Substitutions in a nanobody against the HigA antidote protein

A tyrosine on a helix of the target, a bacterial addiction module antidote protein of the HigA family, lay against two phenylalanines of the starting nanobody, with an acidic patch nearby. All structures and binding changes here were predicted by computation, and none was confirmed by measurement.

Target sequence: MTDQLPNIHPGEILFEDFIEPLGLTKNALANAIGVPATRIGEITRGARAITADTDIRLSRFLGTSEGYWLRLQNAYDLEQARRRGRYDGIRPRAA

Starting nanobody: EVQLVESGGGLVQPGRSLTLSCAASGFTVRYRIVGWYRQAPGKQRELVAAIFLDDTDYADSVKGRFTISRDNAKNSIYLQMNSLRPEDTALYYCAKGIFTEGFDFQGAKVDYWGQGTQVTVSS

The two are predicted to dock like this:
């Protein structure tokens, strides 16, 4: 089921739920959190992961909980791995 | 355009069950906080149940009786309400929110509300 749905990069959520509704530019956000503007651009188009450093900076400025972006990034990365990889041959260690 | 459309409300006797549905459009429920709130006459709107990724939370008054679930393929969430009581009578709202302080669902800010579906529990 989830293989047929788009995998949502946290940068899309950053843009749709924060940047656009708050009337920010990507440059204004970058300046506000002290990062290069290219980082915000890469994140919002899904080309760059949100790191712990970026999560903390976003939480300070946007009021999101620390770790919010990391949880979204982890969900994205795990789903990407499931779509690209093969794991069927790995057996659980016997309990 | 974000829309949340609730259905499944109605009049039921105490002890019976209902399932509420919420169809979402304009965003993907998989990666957002979504949940159910309710408002009884003369009371403030309160969180009933919420889901985000693999985490769920429930109001104390509904734990063990209500279950929230999510169907990503249908972009929908559900509230299974068992053992209904008269005090569950309320207008039930589907909502989309975000975390603003910690990962407390009670503290989530709601971005969008549905129109609500009425649940009335009476003999």
């Amino acid at each position: 089921m989830t293989d047929q749905l788009p995998n949502i990069h946290p940068g899309e959520i950053l843009f749709e739920d924060f940047i656009e509704p708050l009337g920010l530019t990507k440059n204004a956000l970058a300046n506000a959190i002290g990062v290069p503007a290219t980082r915000i651009g890469e994140i919002t188009r899904g080309a760059r992961a949100i790191t712990a450093d970026t999560d903390i900076r976003l939480s300070r400025f946007l009021g999101t909980s620390e770790g919010y972006w990391l949880r979204l990034q982890n969900a994205y990365d795990l789903e990407q791995a499931r779509r690209r990889g093969r794991y069927d041959g790995i057996r659980p260690r016997a309990a | 355009e974000v829309q949340l459309v609730e259905s499944g409300g109605g009049l039921v006797q105490p002890g019976r069950s209902l399932t509420l549905s919420c169809a979402a459009s304009g965003f993907t429920v998989r990666y957002r906080i979504v949940g159910w709130y309710r408002q009884a006459p003369g009371k403030q709107r309160e969180l009933v149940a919420a889901i985000f990724l693999d985490d769920t939370d429930y109001a104390d008054s509904v734990k063990g009786r209500f279950t929230i679930s999510r169907d990503n393929a249908k972009n929908s969430i559900y509230l299974q309400m068992n053992s209904l009581r008269p005090e569950d009578t309320a207008l039930y709202y589907c909502a989309k929110g975000i975390f603003t302080e910690g990962f407390d669902f009670q503290g989530a800010k709601v971005d969008y509300w549905g129109q609500g579906t009425q649940v009335t529990v009476s003999s």

Numbering runs sequentially along each chain, without an antibody scheme. The tyrosine was target Y68, met by binder F52 in CDR2 and F103 in CDR3, and the acidic patch was target E16 and D17. Every substitution was made in the binder, on the best design so far, called the template.

The first mutant was F99Y in CDR3, where the phenylalanine only grazed target G63, T64, S65, Y68 and R71. Compared with the template, it showed essentially no change in predicted affinity and was not kept. The tyrosine still brushed target G63 to S65, its hydroxyl apparently adding nothing useful.

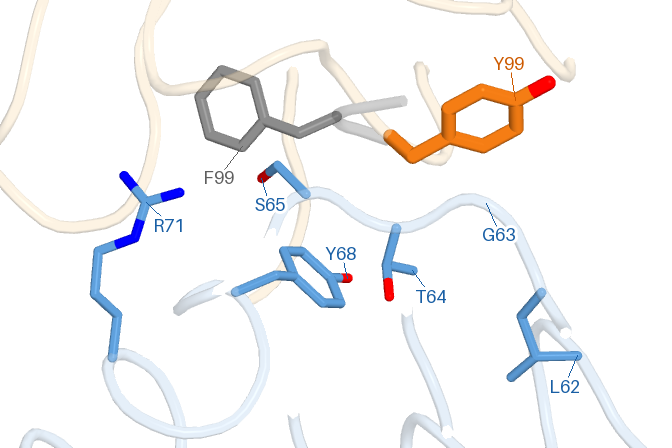
F99Y beside target G63, T64, S65, Y68 and R71, with the old side chain gray, the new one orange and target residues blue. These views use one predicted model apiece and draw its polar contacts as dashes; only those that persist from model to model count as bonds in the text.

R32G removed a CDR1 arginine that lay against target I13 and formed salt bridges with E16 and D17. This mutant was predicted to bind more loosely. Glycine made no steady contact, so the likely cost was the missing charge pairing and packing.

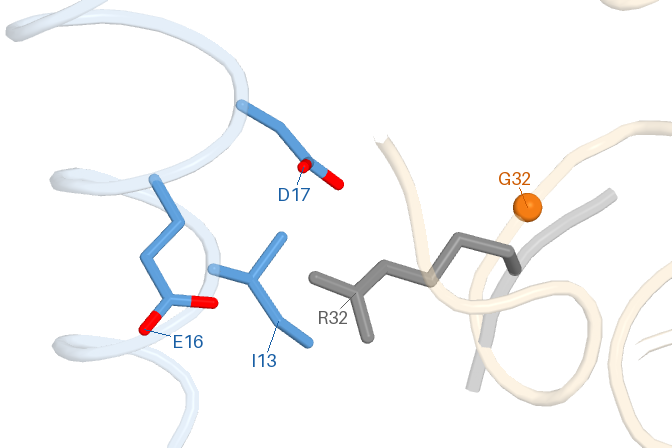
R32G with target I13, E16 and D17.

G102N replaced a CDR3 glycine whose backbone hydrogen-bonded to target S65. Carrying it, the binder was about unchanged in computed binding, and the template stayed. Asparagine merely brushed that serine, suggesting that this particular bond was dispensable.

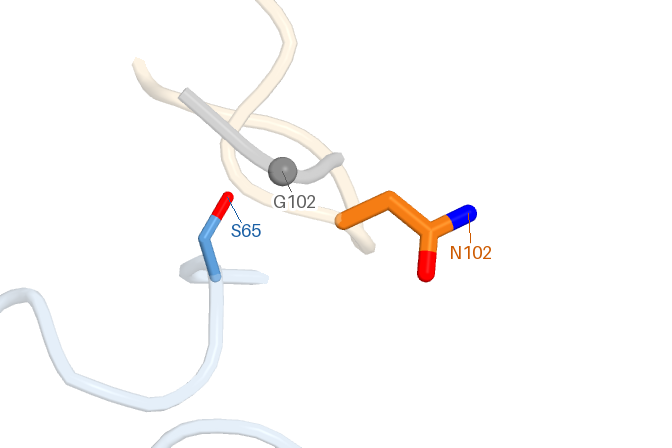
G102N beside target S65.

R32Q put a neutral amide in place of the arginine paired with target E16 and D17. Relative to the template, the mutant showed a loss of predicted affinity. Glutamine hydrogen-bonded to target D17, but the salt bridges from binder K96 to target D17 and binder R30 to target E79 disappeared. A hydrogen bond seemed a poor substitute for complementary charge.

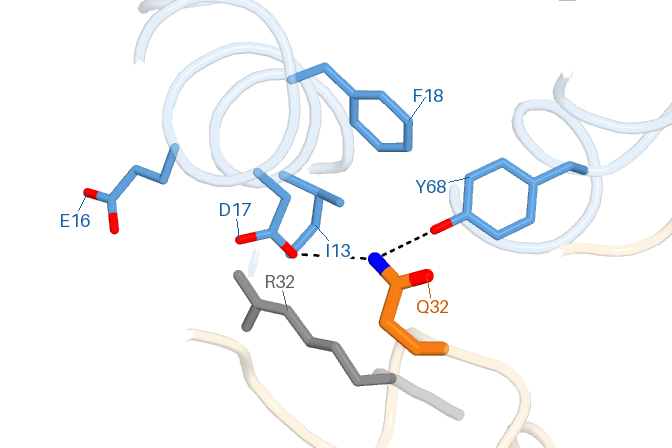
R32Q with target I13, E16, D17, F18 and Y68.

F52W enlarged the ring resting on target Y68, R71 and L72. The mutant was predicted to bind more tightly and became the template. Tryptophan met the same residues, and its broader face probably covered them better. The gain came although binder R32 lost its packing with target I13, and binder D55 its salt bridge to target R71.

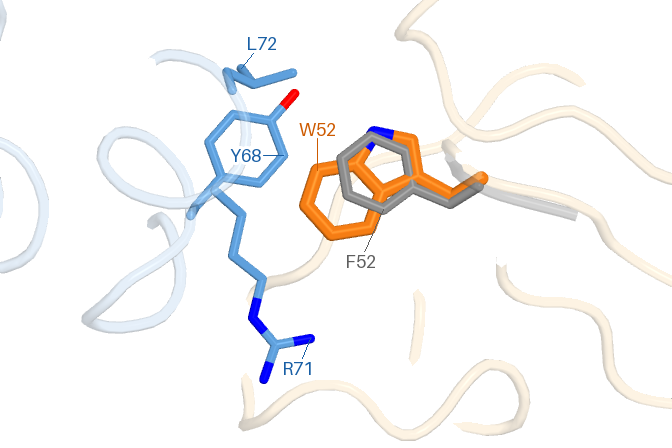
F52W against target Y68, R71 and L72.

R32Y exchanged the arginine, still bridging target E16 and D17, for an aromatic residue. With it, the binder was severely impaired in modelled binding. Tyrosine hydrogen-bonded to target D17, while binder K96 again lost its salt bridge there. Bulk and polarity apparently could not replace a positive charge.

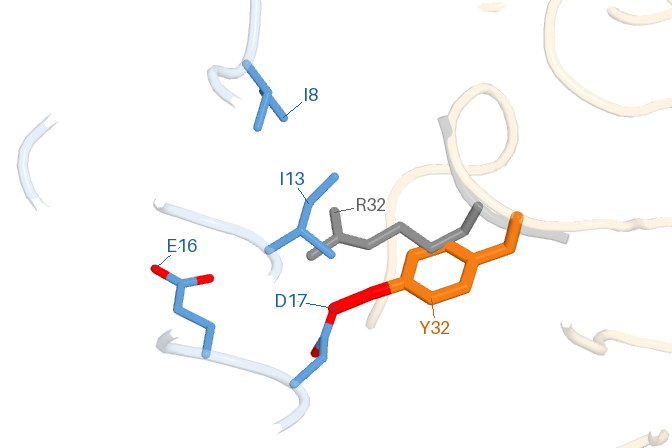
R32Y with target I8, I13, E16 and D17.

Y31G/I98V changed a CDR1 tyrosine that hydrogen-bonded to target N7 and leaned on I8 and A75, and a CDR3 isoleucine touching target F18. Against the template, the pair showed a gain in predicted affinity, and both were carried forward. G31 only skimmed target I13 and L72, while V98 settled against target Y68. Binder R32 regained target I13, and binder L53 picked up target A75. Smaller side chains may have let the loops seat better, but neither substitution was tested alone.

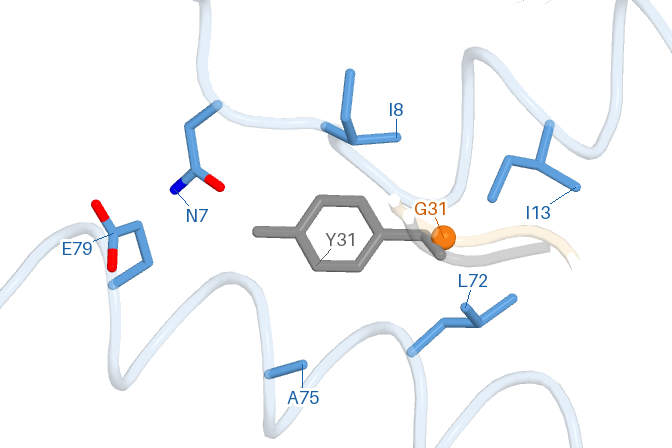
Y31G with target N7, I8, I13, L72, A75 and E79.

T28S/F99L altered a CDR1 threonine that grazed target I8 and E12, along with F99, which in this template lay on target Y68 and hydrogen-bonded through its backbone to target S65. The mutant was expected to bind more loosely. S28 packed against target I8, but L99 lost the backbone bonds and kept only glancing contacts, making it the likelier cause.

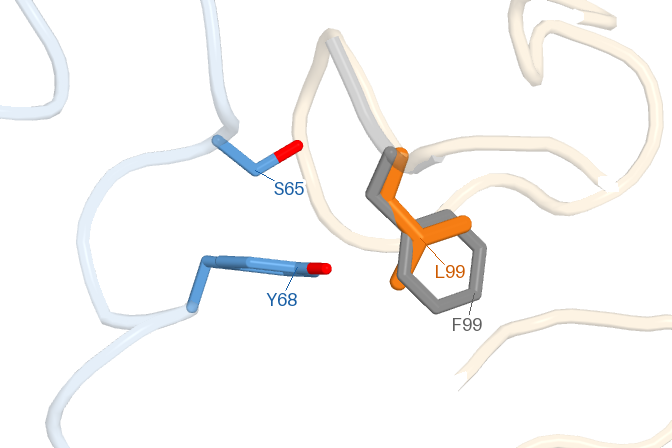
F99L beside target S65 and Y68.

F99L alone replaced the same ring at target S65 and Y68. Carrying it, the binder was impaired in predicted binding. Leucine still reached target Y68, but binder V98 no longer did, and binder residues 99 to 101 lost their backbone bonds to target S65. Since tyrosine had been tolerated earlier, a large flat ring may help hold this loop in place.

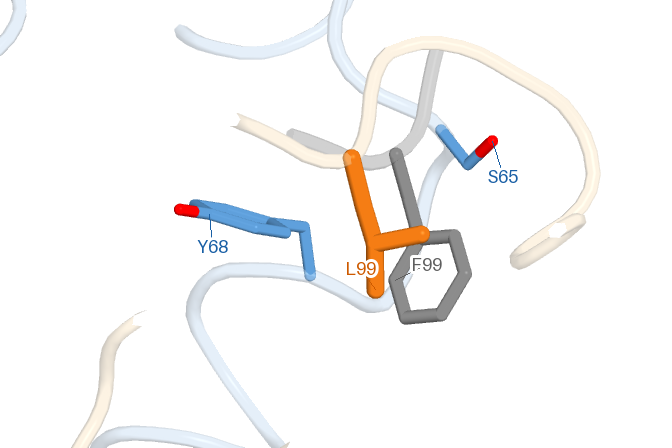
F99L with target S65 and Y68.

T28S/G31Y changed two lightly engaged residues, the threonine near target I8 and E12 and the glycine near target I13 and L72. Compared with the template, the mutant showed no real change in computed affinity and was set aside. Y31 recovered its hydrogen bond to target N7 and touched I8, I13 and A75, while S28 grazed target I8. The contacts did not explain why this brought no gain.

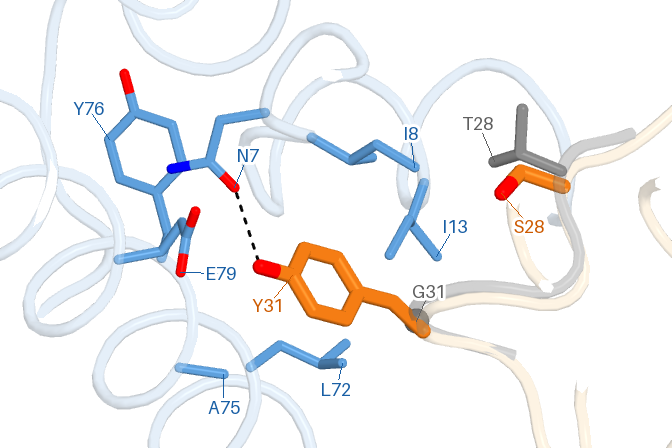
T28S/G31Y with target N7, I8, I13, L72 and A75.

F99L/D104T changed the phenylalanine at target S65 and Y68 together with a CDR3 aspartate that had no stable target contact. This mutant was predicted to bind less tightly. L99 touched target Y68 without the backbone bonds to S65, and T104 found no partner. The leucine could plausibly account for the loss by itself.

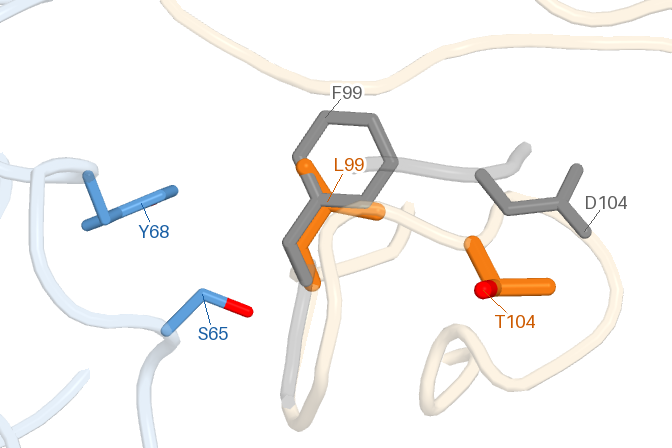
F99L/D104T with target S65 and Y68.

F99Q/G102S replaced two residues whose backbones bonded to target S65, the first also resting on target Y68. With both, the binder was weakened in modelled binding. S102 kept its bond, whereas Q99 kept only the packing, and binder V98 came off target Y68. This resembled F99L and again suggested a need for the ring, though the two substitutions were not separated.

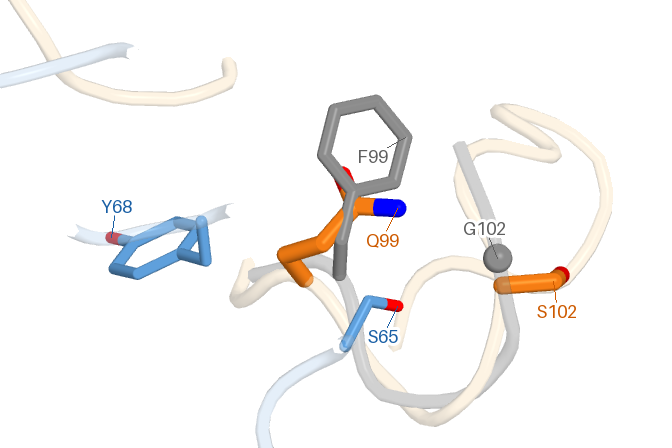
F99Q/G102S beside target S65 and Y68.

G31F/E101K changed the glycine near target I13 and L72 and reversed the charge of a CDR3 residue whose backbone bonded to target S65. Relative to the template, the mutant lost predicted affinity. F31 lay on target I8 and A75 without tyrosine's bond to N7, and K101 kept the backbone bond. Either the ring lacking a hydroxyl or the new charge could have been responsible.

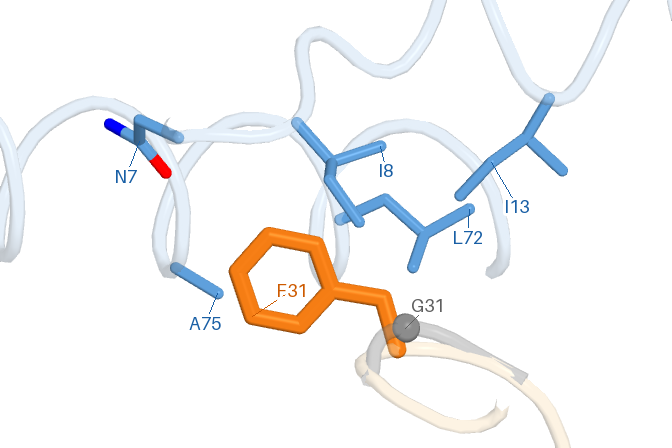
G31F with target N7, I8, I13, L72 and A75.

G31Y/I33L changed that same lightly touching glycine and a nearby isoleucine with no lasting target contact. The mutant was predicted to bind more tightly and became the template. Y31 hydrogen-bonded to target N7 and the backbone of A75, and rested on I8 and A75, while binder L33 stayed out of the interface. Because G31Y had been neutral alongside T28S, the leucine may have helped position CDR1, although it was never tested alone.

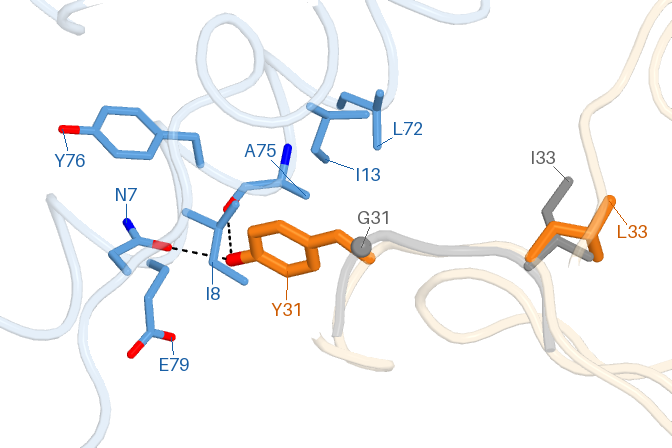
G31Y/I33L with target N7, I8, I13, L72 and A75.

L53A/Y112S trimmed a CDR2 leucine lying against target R71 and a CDR3 tyrosine with no steady target contact. Carrying the pair, the binder was greatly impaired in computed binding. Neither new residue engaged the target, binder Y31 lost its bond to target N7, and binder F103 left target E66. Lost leucine packing, poorer internal support for CDR3, or both may have been to blame.

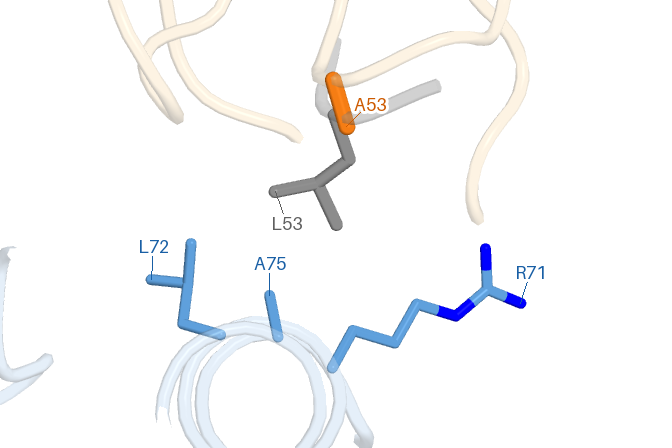
L53A with target R71, L72 and A75.

R32H/F99H replaced the arginine at target I13, E16 and D17 and the phenylalanine at target S65 and Y68. Compared with the template, the mutant showed a large loss of predicted affinity. H99 preserved the phenylalanine's contacts. H32 still touched target I13 but traded the salt bridges for a hydrogen bond to D17. Histidine is mostly uncharged at neutral pH, so position 32 was the likelier cause, though not an isolated one.

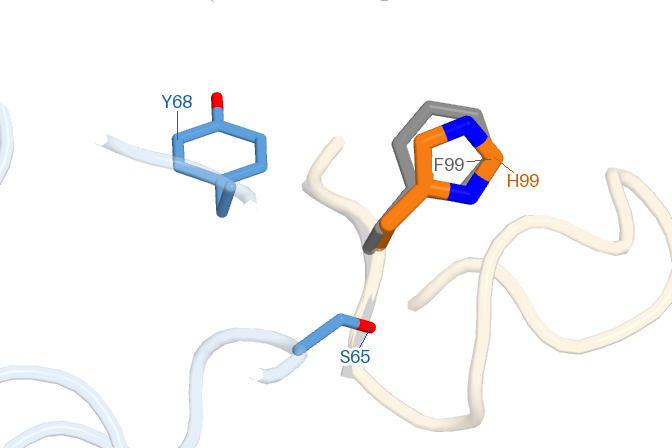
F99H beside target S65 and Y68.

The best design overall was the template produced by G31Y/I33L. With Y31 restored, it differed from the start by I33L/F52W/I98V. It was predicted to bind far better than the starting nanobody, with a confidently modelled interface.

Final nanobody: EVQLVESGGGLVQPGRSLTLSCAASGFTVRYRLVGWYRQAPGKQRELVAAIWLDDTDYADSVKGRFTISRDNAKNSIYLQMNSLRPEDTALYYCAKGVFTEGFDFQGAKVDYWGQGTQVTVSS

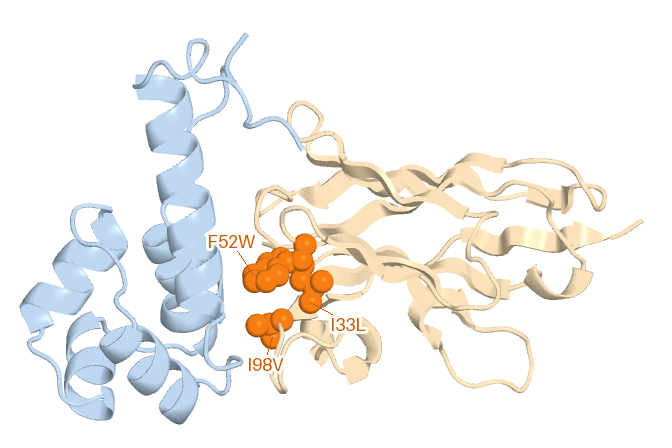
The final complex, with the target pale blue, the binder pale orange and the side chains that differ from the start as orange spheres.

Against this target, the predictions favored positive charge facing target E16 and D17, supplied by binder R32 with K96 alongside. They favored broad hydrophobic cover of target Y68, R71 and L72, with tryptophan at binder position 52, the only gain traced to a single substitution, supported by L53 and F103. At binder position 99 they preferred a large aromatic ring, with the CDR3 backbone bonded to target S65. Binder V98, and Y31 with L33, belonged to favorable combinations whose individual shares remained uncertain.

The predictions disfavored neutral residues at binder position 32, leucine or glutamine at 99, and the pairs L53A/Y112S and G31F/E101K. Nor did they reward every added contact: the salt bridge from binder D55 to target R71 returned in several mutants with weaker predicted binding and was absent from the best design.